# Binder swaps on the HIRAN protein of a Porticoccaceae bacterium

The target site poses a mixed problem. Exposed aromatic and proline surface calls for greasy side chains, while basic residues close by call for acidic ones, and a glycine loop offers backbone that can be hydrogen-bonded. A binder has to meet all three demands from one small helical face.

Each verdict on binding here derives from a predicted interface score, and the structures are modelled too; nothing was measured. Swaps that improved the prediction were kept, and each trial started from the best design so far.

Target, HIRAN protein: MAQLMKRRDFINNLLVLPVLGFFPAGQPVVKPTTDQTGDLLLQETPIAGFHYYDGEIIFYDLYSGMALELRREPDNRKDSNAIEIYCPLGKLGYVPRAANTTLAQMMDRGIALKAELTQVKESIDTWEMARFKVWV

Starting binder, a 78-residue minibinder: DEEILDEFMEELKERFEEFKEEFEENGKVDEDDIIDFKMDFENFMIAVQEEVPGDPSIEEVIEDAKEQFEEILEEALQ

Folding the sequences together gives this model.
Amino acid sequence: MAQLMKRRDFINNLLVLPVLGFFPAGQPVVKPTTDQTGDLLLQETPIAGFHYYDGEIIFYDLYSGMALELRREPDNRKDSNAIEIYCPLGKLGYVPRAANTTLAQMMDRGIALKAELTQVKESIDTWEMARFKVWV
Amino acid sequence: DEEILDEFMEELKERFEEFKEEFEENGKVDEDDIIDFKMDFENFMIAVQEEVPGDPSIEEVIEDAKEQFEEILEEALQ
Repeated sequence: MAQLMKRRDFINNLLVLPVLGFFPAGQPVVKPTTDQTGDLLLQETPIAGFHYYDGEIIFYDLYSGMALELRREPDNRKDSNAIEIYCPLGKLGYVPRAANTTLAQMMDRGIALKAELTQVKESIDTWEMARFKVWV
Repeated sequence: DEEILDEFMEELKERFEEFKEEFEENGKVDEDDIIDFKMDFENFMIAVQEEVPGDPSIEEVIEDAKEQFEEILEEALQ
């Protein structure tokens, strides 16, 4: 009984937070920028699911600047915009769901995307262990 | 911002309930369903941290969400 009440009370308490509103832009926080070489930075985000694929096994072989391969997974039943992230040593995870729509549309139109790791660190919070950028 | 957090927490609540119902109905947890549950939570954490990074007013709420995620996952795996 106390266990059940605690779970429901936890969820209900989260719902009583005092603000109702919309996610402002519905877009990733990083906007495209053009650097001095003409490359267009599209986004830089964490890798979703890094701990649940090969990243933990190969963690100490990863480094900032390592080239990544993005693979569309349009038949993903949970997210038709899914994009897998690979390095030469294995699968690292996915482009975060909140940041994958524009990239998926670009890839489906045949636009080549470039990607590389920007941060690799140990963390108790597994979503903070790896970040990567995408540019054209 | 509290408006954005409320939206994320409502979605997370729905995912937690969906996972619990699936587990209770099936009597066990498929590996794909476990991965989906973990991915749903990671996407939630990424969305919150990228939108409201380092906001101390929501840290306790986030830590409570992490704790509840771990409890639900532990129950499903035993």

In the starting model, the binder's helix 2 did most of the work. Its M39 and I46 covered target residues A48, Y94, P46 and P96, F41 and M45 lay against W127, and D40 and E50 formed salt bridges with R97 and R131. E42 and N43 hydrogen-bonded to the backbone of G49 and R97. Helix 1 touched the target through F8, M9 and E10, and helix 3 through K66.

## Trial 1: E3V and E42S

The E3V, E42S variant was scored, and the predicted verdict was strongly detrimental. E3, on helix 1, had no steady contact. E42, on helix 2, had hydrogen-bonded to T126 and the backbone of G49 and lain against Y52 and W127. The variant gave no reliable pose, so its new contacts are unknown. Serine is shorter and uncharged, and probably could not replace all that glutamate did.

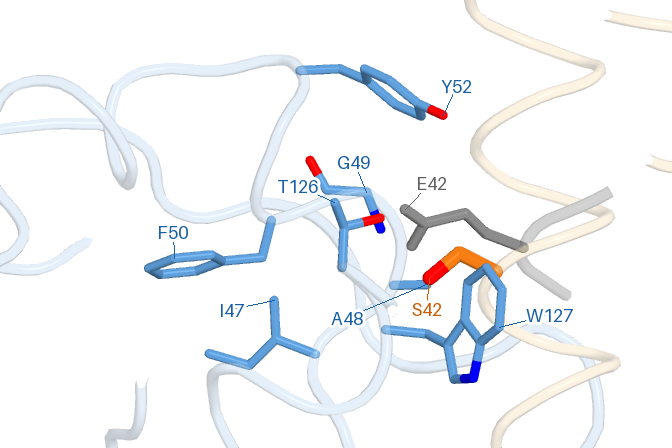
Close-up of E42S, with the old side chain in gray, the new one in orange and target residues I47, A48, G49, F50, Y52, T126 and W127 in blue. Dashes in these pictures mark polar contacts in a single prediction; the discussion ignores those that don't recur across predictions.

## Trial 2: M9Q, E50D and K66E

With these three swaps made in the binder, predicted binding to the target went down sharply. M9 on helix 1 had touched L14, E50 on helix 2 had paired with R131 and rested on P46, and K66 on helix 3 had paired with D125 and lain against W127. No dependable pose emerged. K66E set a negative charge near the acidic D125, a likely source of repulsion, but the three effects cannot be separated.

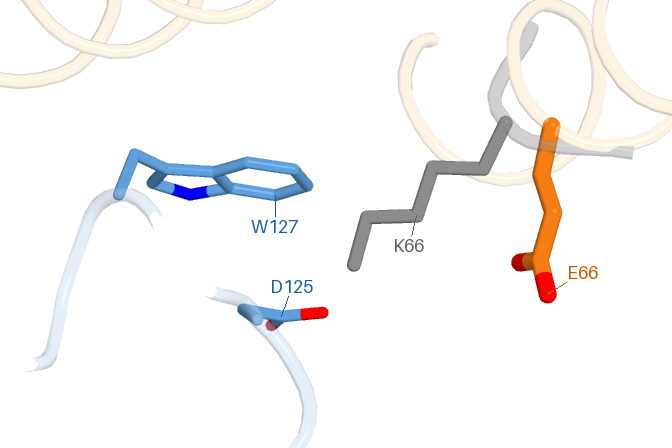
Close-up of K66E with target residues D125 and W127.

## Trial 3: E42R and K66R

Carrying E42R and K66R, the binder was predicted to attach far less firmly. K66R kept the positive charge facing D125, whereas E42R reversed the charge at a position that had bonded to G49 and T126. The larger, oppositely charged side chain at 42 is the likelier culprit, though the model offered no credible pose to confirm it.

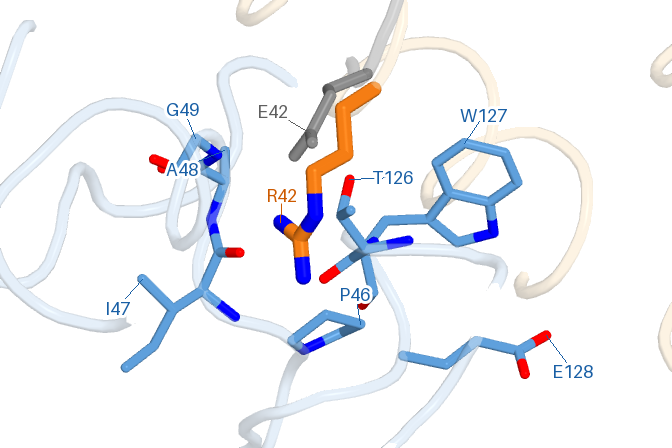
Close-up of E42R with target residues P46, I47, A48, G49, T126, W127 and E128.

## Trial 4: E17D and V52L

E17D and V52L, applied to this binder, yielded a tighter predicted binder of the target, and both were carried forward. D17 sits on helix 1 and L52 in the loop after helix 2. Neither position had a steady target contact before or after, although the whole pose shifted. The contacts do not explain the gain.

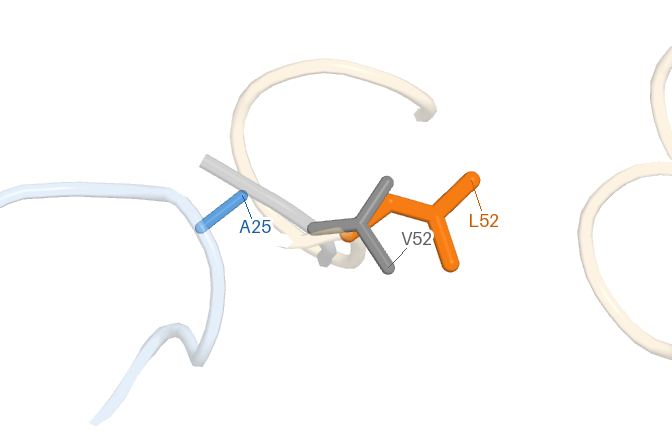
Close-up of V52L with target residue A25.

## Trial 5: K38L and L52M

Predicted binding strength for the K38L, L52M variant was far lower than for the best design so far. K38, on helix 2, had lain along the ring of Y52, while L52 touched nothing steadily. Leucine is shorter than lysine and has no charge, but with the pose unresolved, the contacts cannot show which difference mattered, or whether L52M contributed.

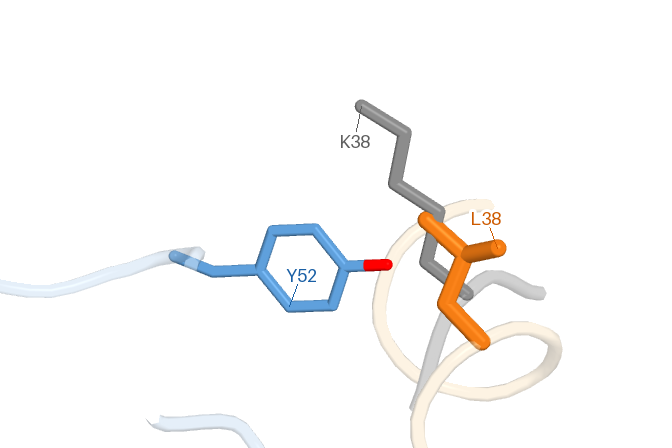
Close-up of K38L with target residue Y52.

## Trial 6: K38R, I46T and Q49D

The K38R, I46T, Q49D variant was scored, with a heavily detrimental predicted verdict. All three positions are on helix 2. K38 had lain on Y52, I46 had filled a greasy patch made by P46, A48, P96 and W127, and Q49 had hydrogen-bonded to W127 and E128. Threonine is more polar than isoleucine and probably suits that patch less well. K38R and Q49D may also have contributed, and no trustworthy pose was found.

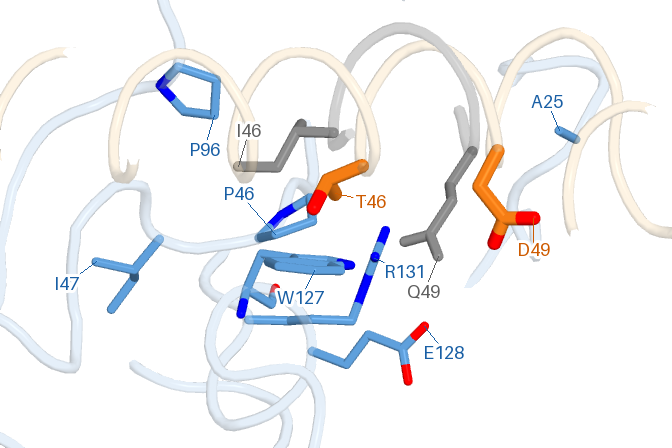
Close-up of I46T and Q49D with target residues A25, P46, I47, P96, W127, E128 and R131.

## Trial 7: F41R and P53M

With F41R and P53M in the binder, predicted binding to the target dropped steeply. F41, on helix 2, had set its aromatic ring against W127; P53, in the following loop, had no steady contact. Arginine put a charge where a greasy ring had been, which may have weakened that packing. The pose was too uncertain to check.

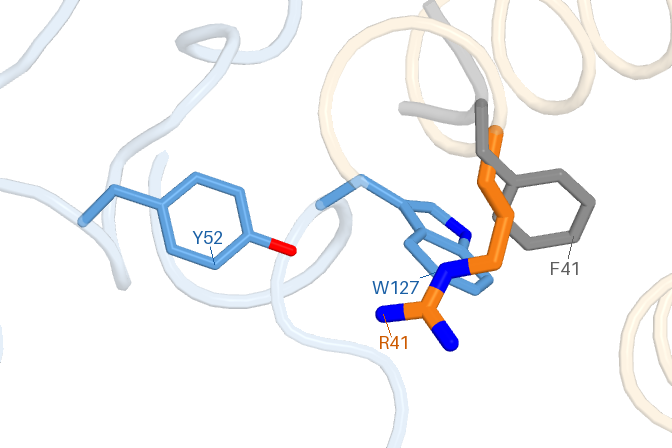
Close-up of F41R with target residues Y52 and W127.

## Trial 8: E2D and M9V

Carrying E2D and M9V, the binder was predicted to attach more firmly, and both swaps were kept. They lie on helix 1, where neither position steadily touched the target before or after; M9 had already lost its starting contact with L14. The pose shifted again, and K66 lost its salt bridge with D125. That pairing was evidently not needed for a better prediction, but the contacts give no cause for the gain.

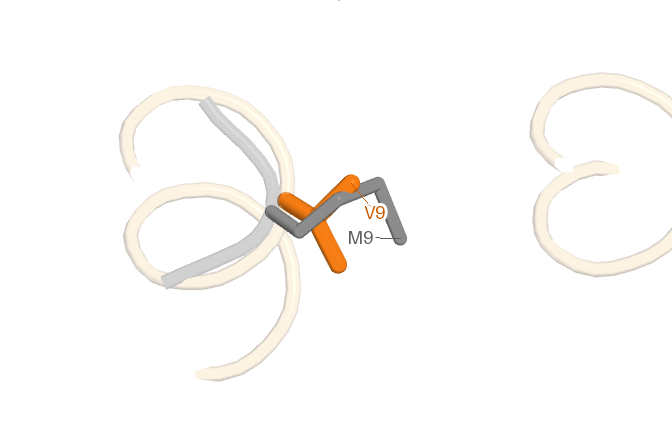
Close-up of M9V, with no target residue close enough to be drawn.

## Trial 9: E51Q, E60Q and I62K

E51Q, E60Q and I62K, applied together, yielded a tighter predicted binder, and all three were carried forward. Q51, at the end of helix 2, gained only a glancing contact with A98. Positions 60 and 62, on helix 3, stayed clear of the target. So slight a touch hardly accounts for the improvement, which came with another shift in pose.

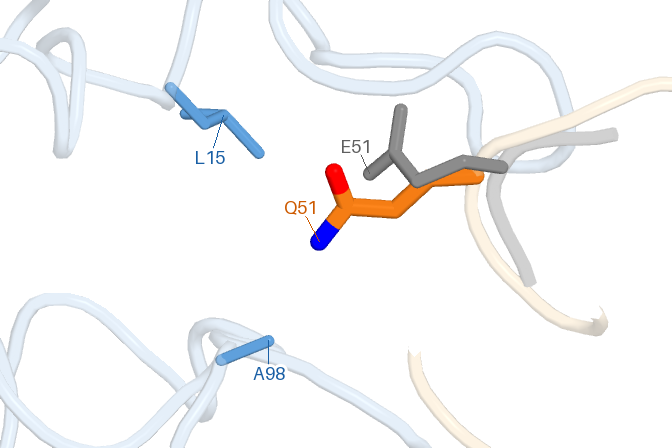
Close-up of E51Q with target residues L15 and A98.

## Trial 10: M39P, I46V and F69W

Predicted binding strength for the M39P, I46V, F69W variant was far below that of the best design so far. M39, on helix 2, had covered A48, G49, Y52 and Y94, and I46 had kept its greasy patch; F69, on helix 3, touched nothing steadily. Proline tends to break a helix when placed within it, so M39P probably did harm beyond its own contacts. I46V was a milder change, and its share is unknown.

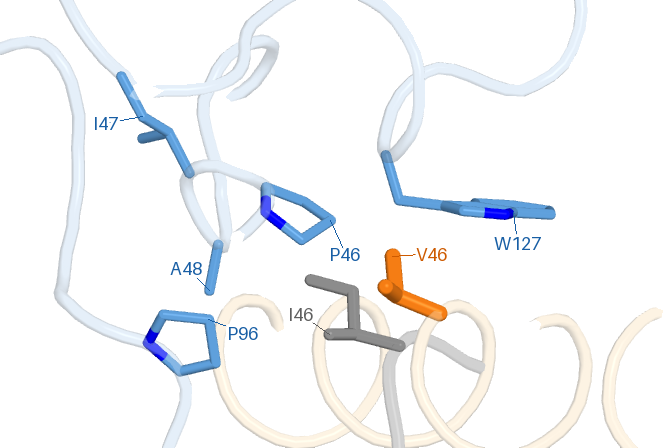
Close-up of I46V with target residues P46, I47, A48, P96 and W127.

## Trial 11: R15K, I46R and A47S

The R15K, I46R, A47S variant was scored and predicted to be severely detrimental. R15, on helix 1, sat near the like-charged K78 and R97, and R15K kept that charge. On helix 2, A47 only grazed A98, while I46 filled the patch around P46 and W127. A long charged side chain at 46 probably fits this greasy surface poorly, though no sound pose was available.

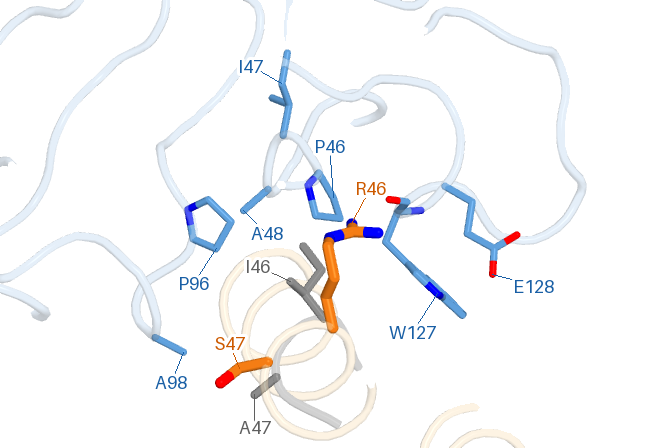
Close-up of I46R and A47S with target residues P46, I47, A48, P96, A98, W127 and E128.

## Trial 12: R15Q and K38M

With R15Q and K38M in the binder, predicted binding to the target fell markedly. R15Q removed a positive charge from the neighborhood of K78 and R97, which might have been expected to help. M38 still lay against Y52, as K38 had. The binder settled in a different pose, and these contacts do not explain the loss.

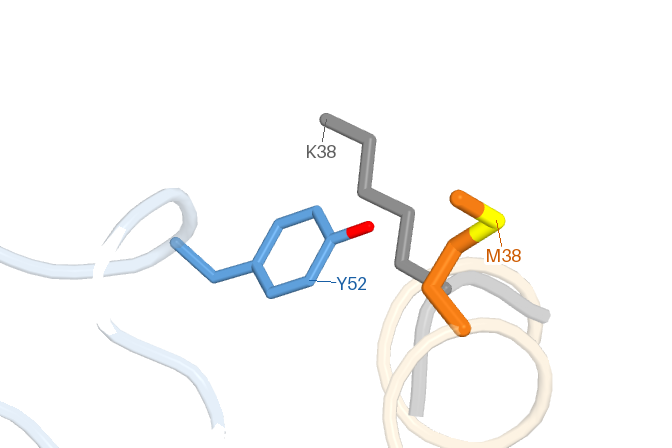
Close-up of K38M with target residue Y52.

## Trial 13: E42A, E50K and F69W

Carrying E42A, E50K and F69W, the binder was predicted to attach much less firmly. On helix 2, E42 had hydrogen-bonded to Y52, T126 and the backbone of G49, and E50 had paired with R131. Alanine's small side chain cannot make those hydrogen bonds, and lysine at 50 would face R131 with like charge. Both losses probably mattered, but the trial does not separate them, and F69W had no earlier contact to lose.

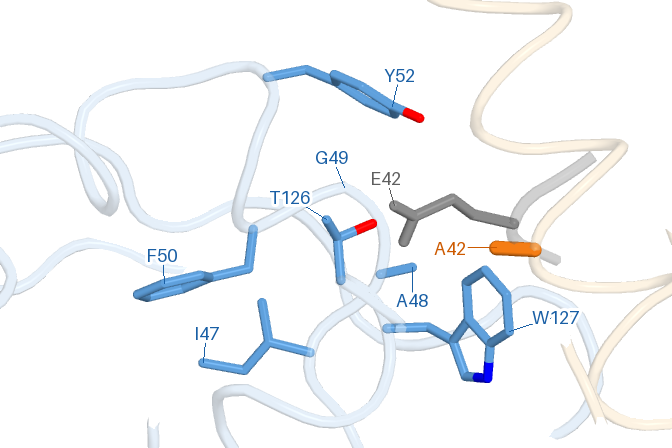
Close-up of E42A with target residues I47, A48, G49, F50, Y52, T126 and W127.

## Trial 14: D1S, I4L and Q51N

D1S, I4L and Q51N together yielded a tighter predicted binder of the target, and all were carried forward. Positions 1 and 4, at the start of the binder, had no steady contact before or after. N51 kept the same faint touch on A98 that Q51 had made. E42 lost its packing on Y52 as the pose shifted, so the contacts leave the gain unexplained.

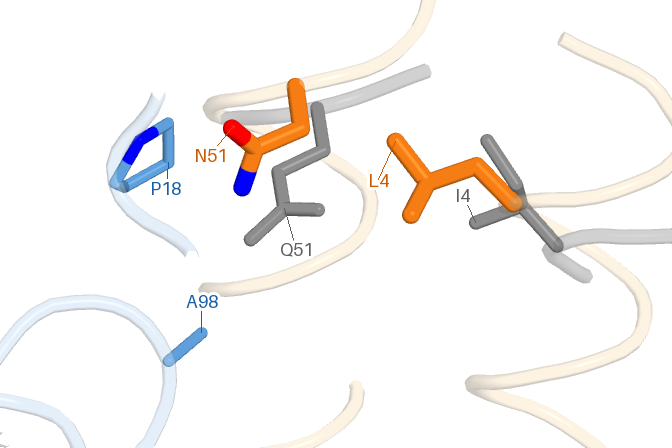
Close-up of Q51N and I4L with target residues P18 and A98.

## Trial 15: I35L and Q49T

Predicted binding strength for the I35L, Q49T variant was higher than for the best design so far, and both swaps were kept. On helix 2, I35 had only brushed Y53, while L35 packed against both Y52 and Y53. T49 gave up a hydrogen bond to W127 for a light touch. The added greasy contact with two aromatic rings may have outweighed that loss.

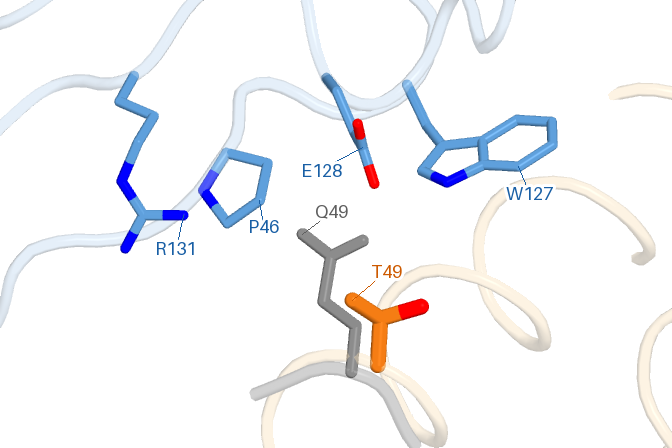
Close-up of Q49T with target residues P46, W127, E128 and R131.

## Trial 16: F8L, R15S and N43Q

The F8L, R15S, N43Q variant was scored, and the predicted verdict was detrimental, though less drastically than in many earlier failures. F8 had no steady contact by this stage, and R15S removed the charge near K78 and R97. On helix 2, Q43 kept the hydrogen bond to the backbone of R97 and added contact with P96. The listed contacts therefore do not explain the decline.

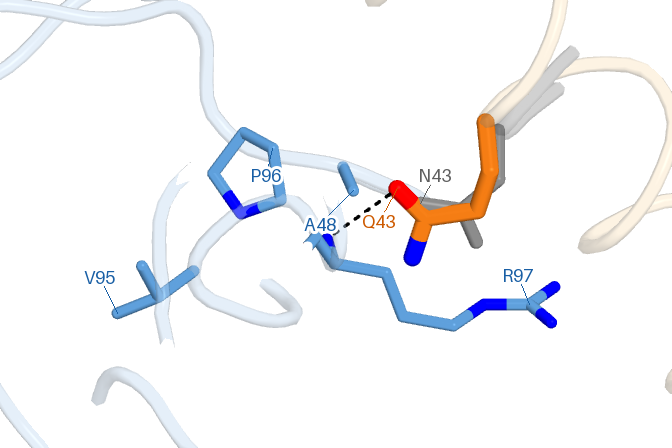
Close-up of N43Q with target residues A48, V95, P96 and R97.

## The best design overall

The design from trial 15 remained the best, and it was predicted to bind far better than the start. It combined D1S, E2D, I4L, M9V, E17D, I35L, Q49T, E51N, V52L, E60Q and I62K.

Final binder: SDELLDEFVEELKERFDEFKEEFEENGKVDEDDILDFKMDFENFMIAVTENLPGDPSIEQVKEDAKEQFEEILEEALQ

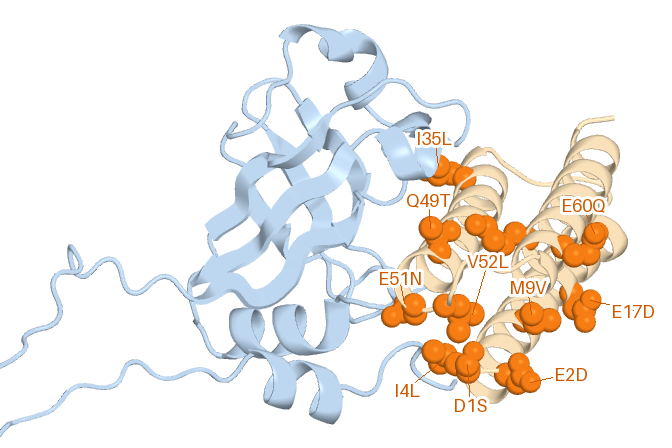
The whole final complex, with the target in pale blue, the binder in pale orange and the side chains that differ from the start as orange spheres.

## What this target wants from a binder

The predictions favor a binder whose helix 2 carries the interface. Position 46 wants a greasy side chain against P46, A48, P96 and W127: isoleucine stayed, and every set containing threonine, valine or arginine there failed. M39 and M45 add greasy contact, and leucine at 35 appears to suit Y52 and Y53.

Acidic side chains belong opposite the basic residues, with D40 near K78 and R97, D36 by K78, and E50 by R131. E42 seems particularly valuable for its hydrogen bonds to T126 and the backbone of G49, since serine, arginine and alanine each came with a large predicted loss. N43 holds the backbone of R97, and the one set with glutamine there did worse. K38 is best left alone for now, as leucine, arginine and methionine all appeared in failed sets, for reasons still unclear.

What to avoid is proline within helix 2, positive charge at 42 or 50, and charge or added polarity at 46. R15 remains a puzzle: it sits near like charge, yet no set that replaced it did better. Swaps away from the contact surface sometimes accompanied predicted gains, but their individual effects remain unknown because they were always made in groups.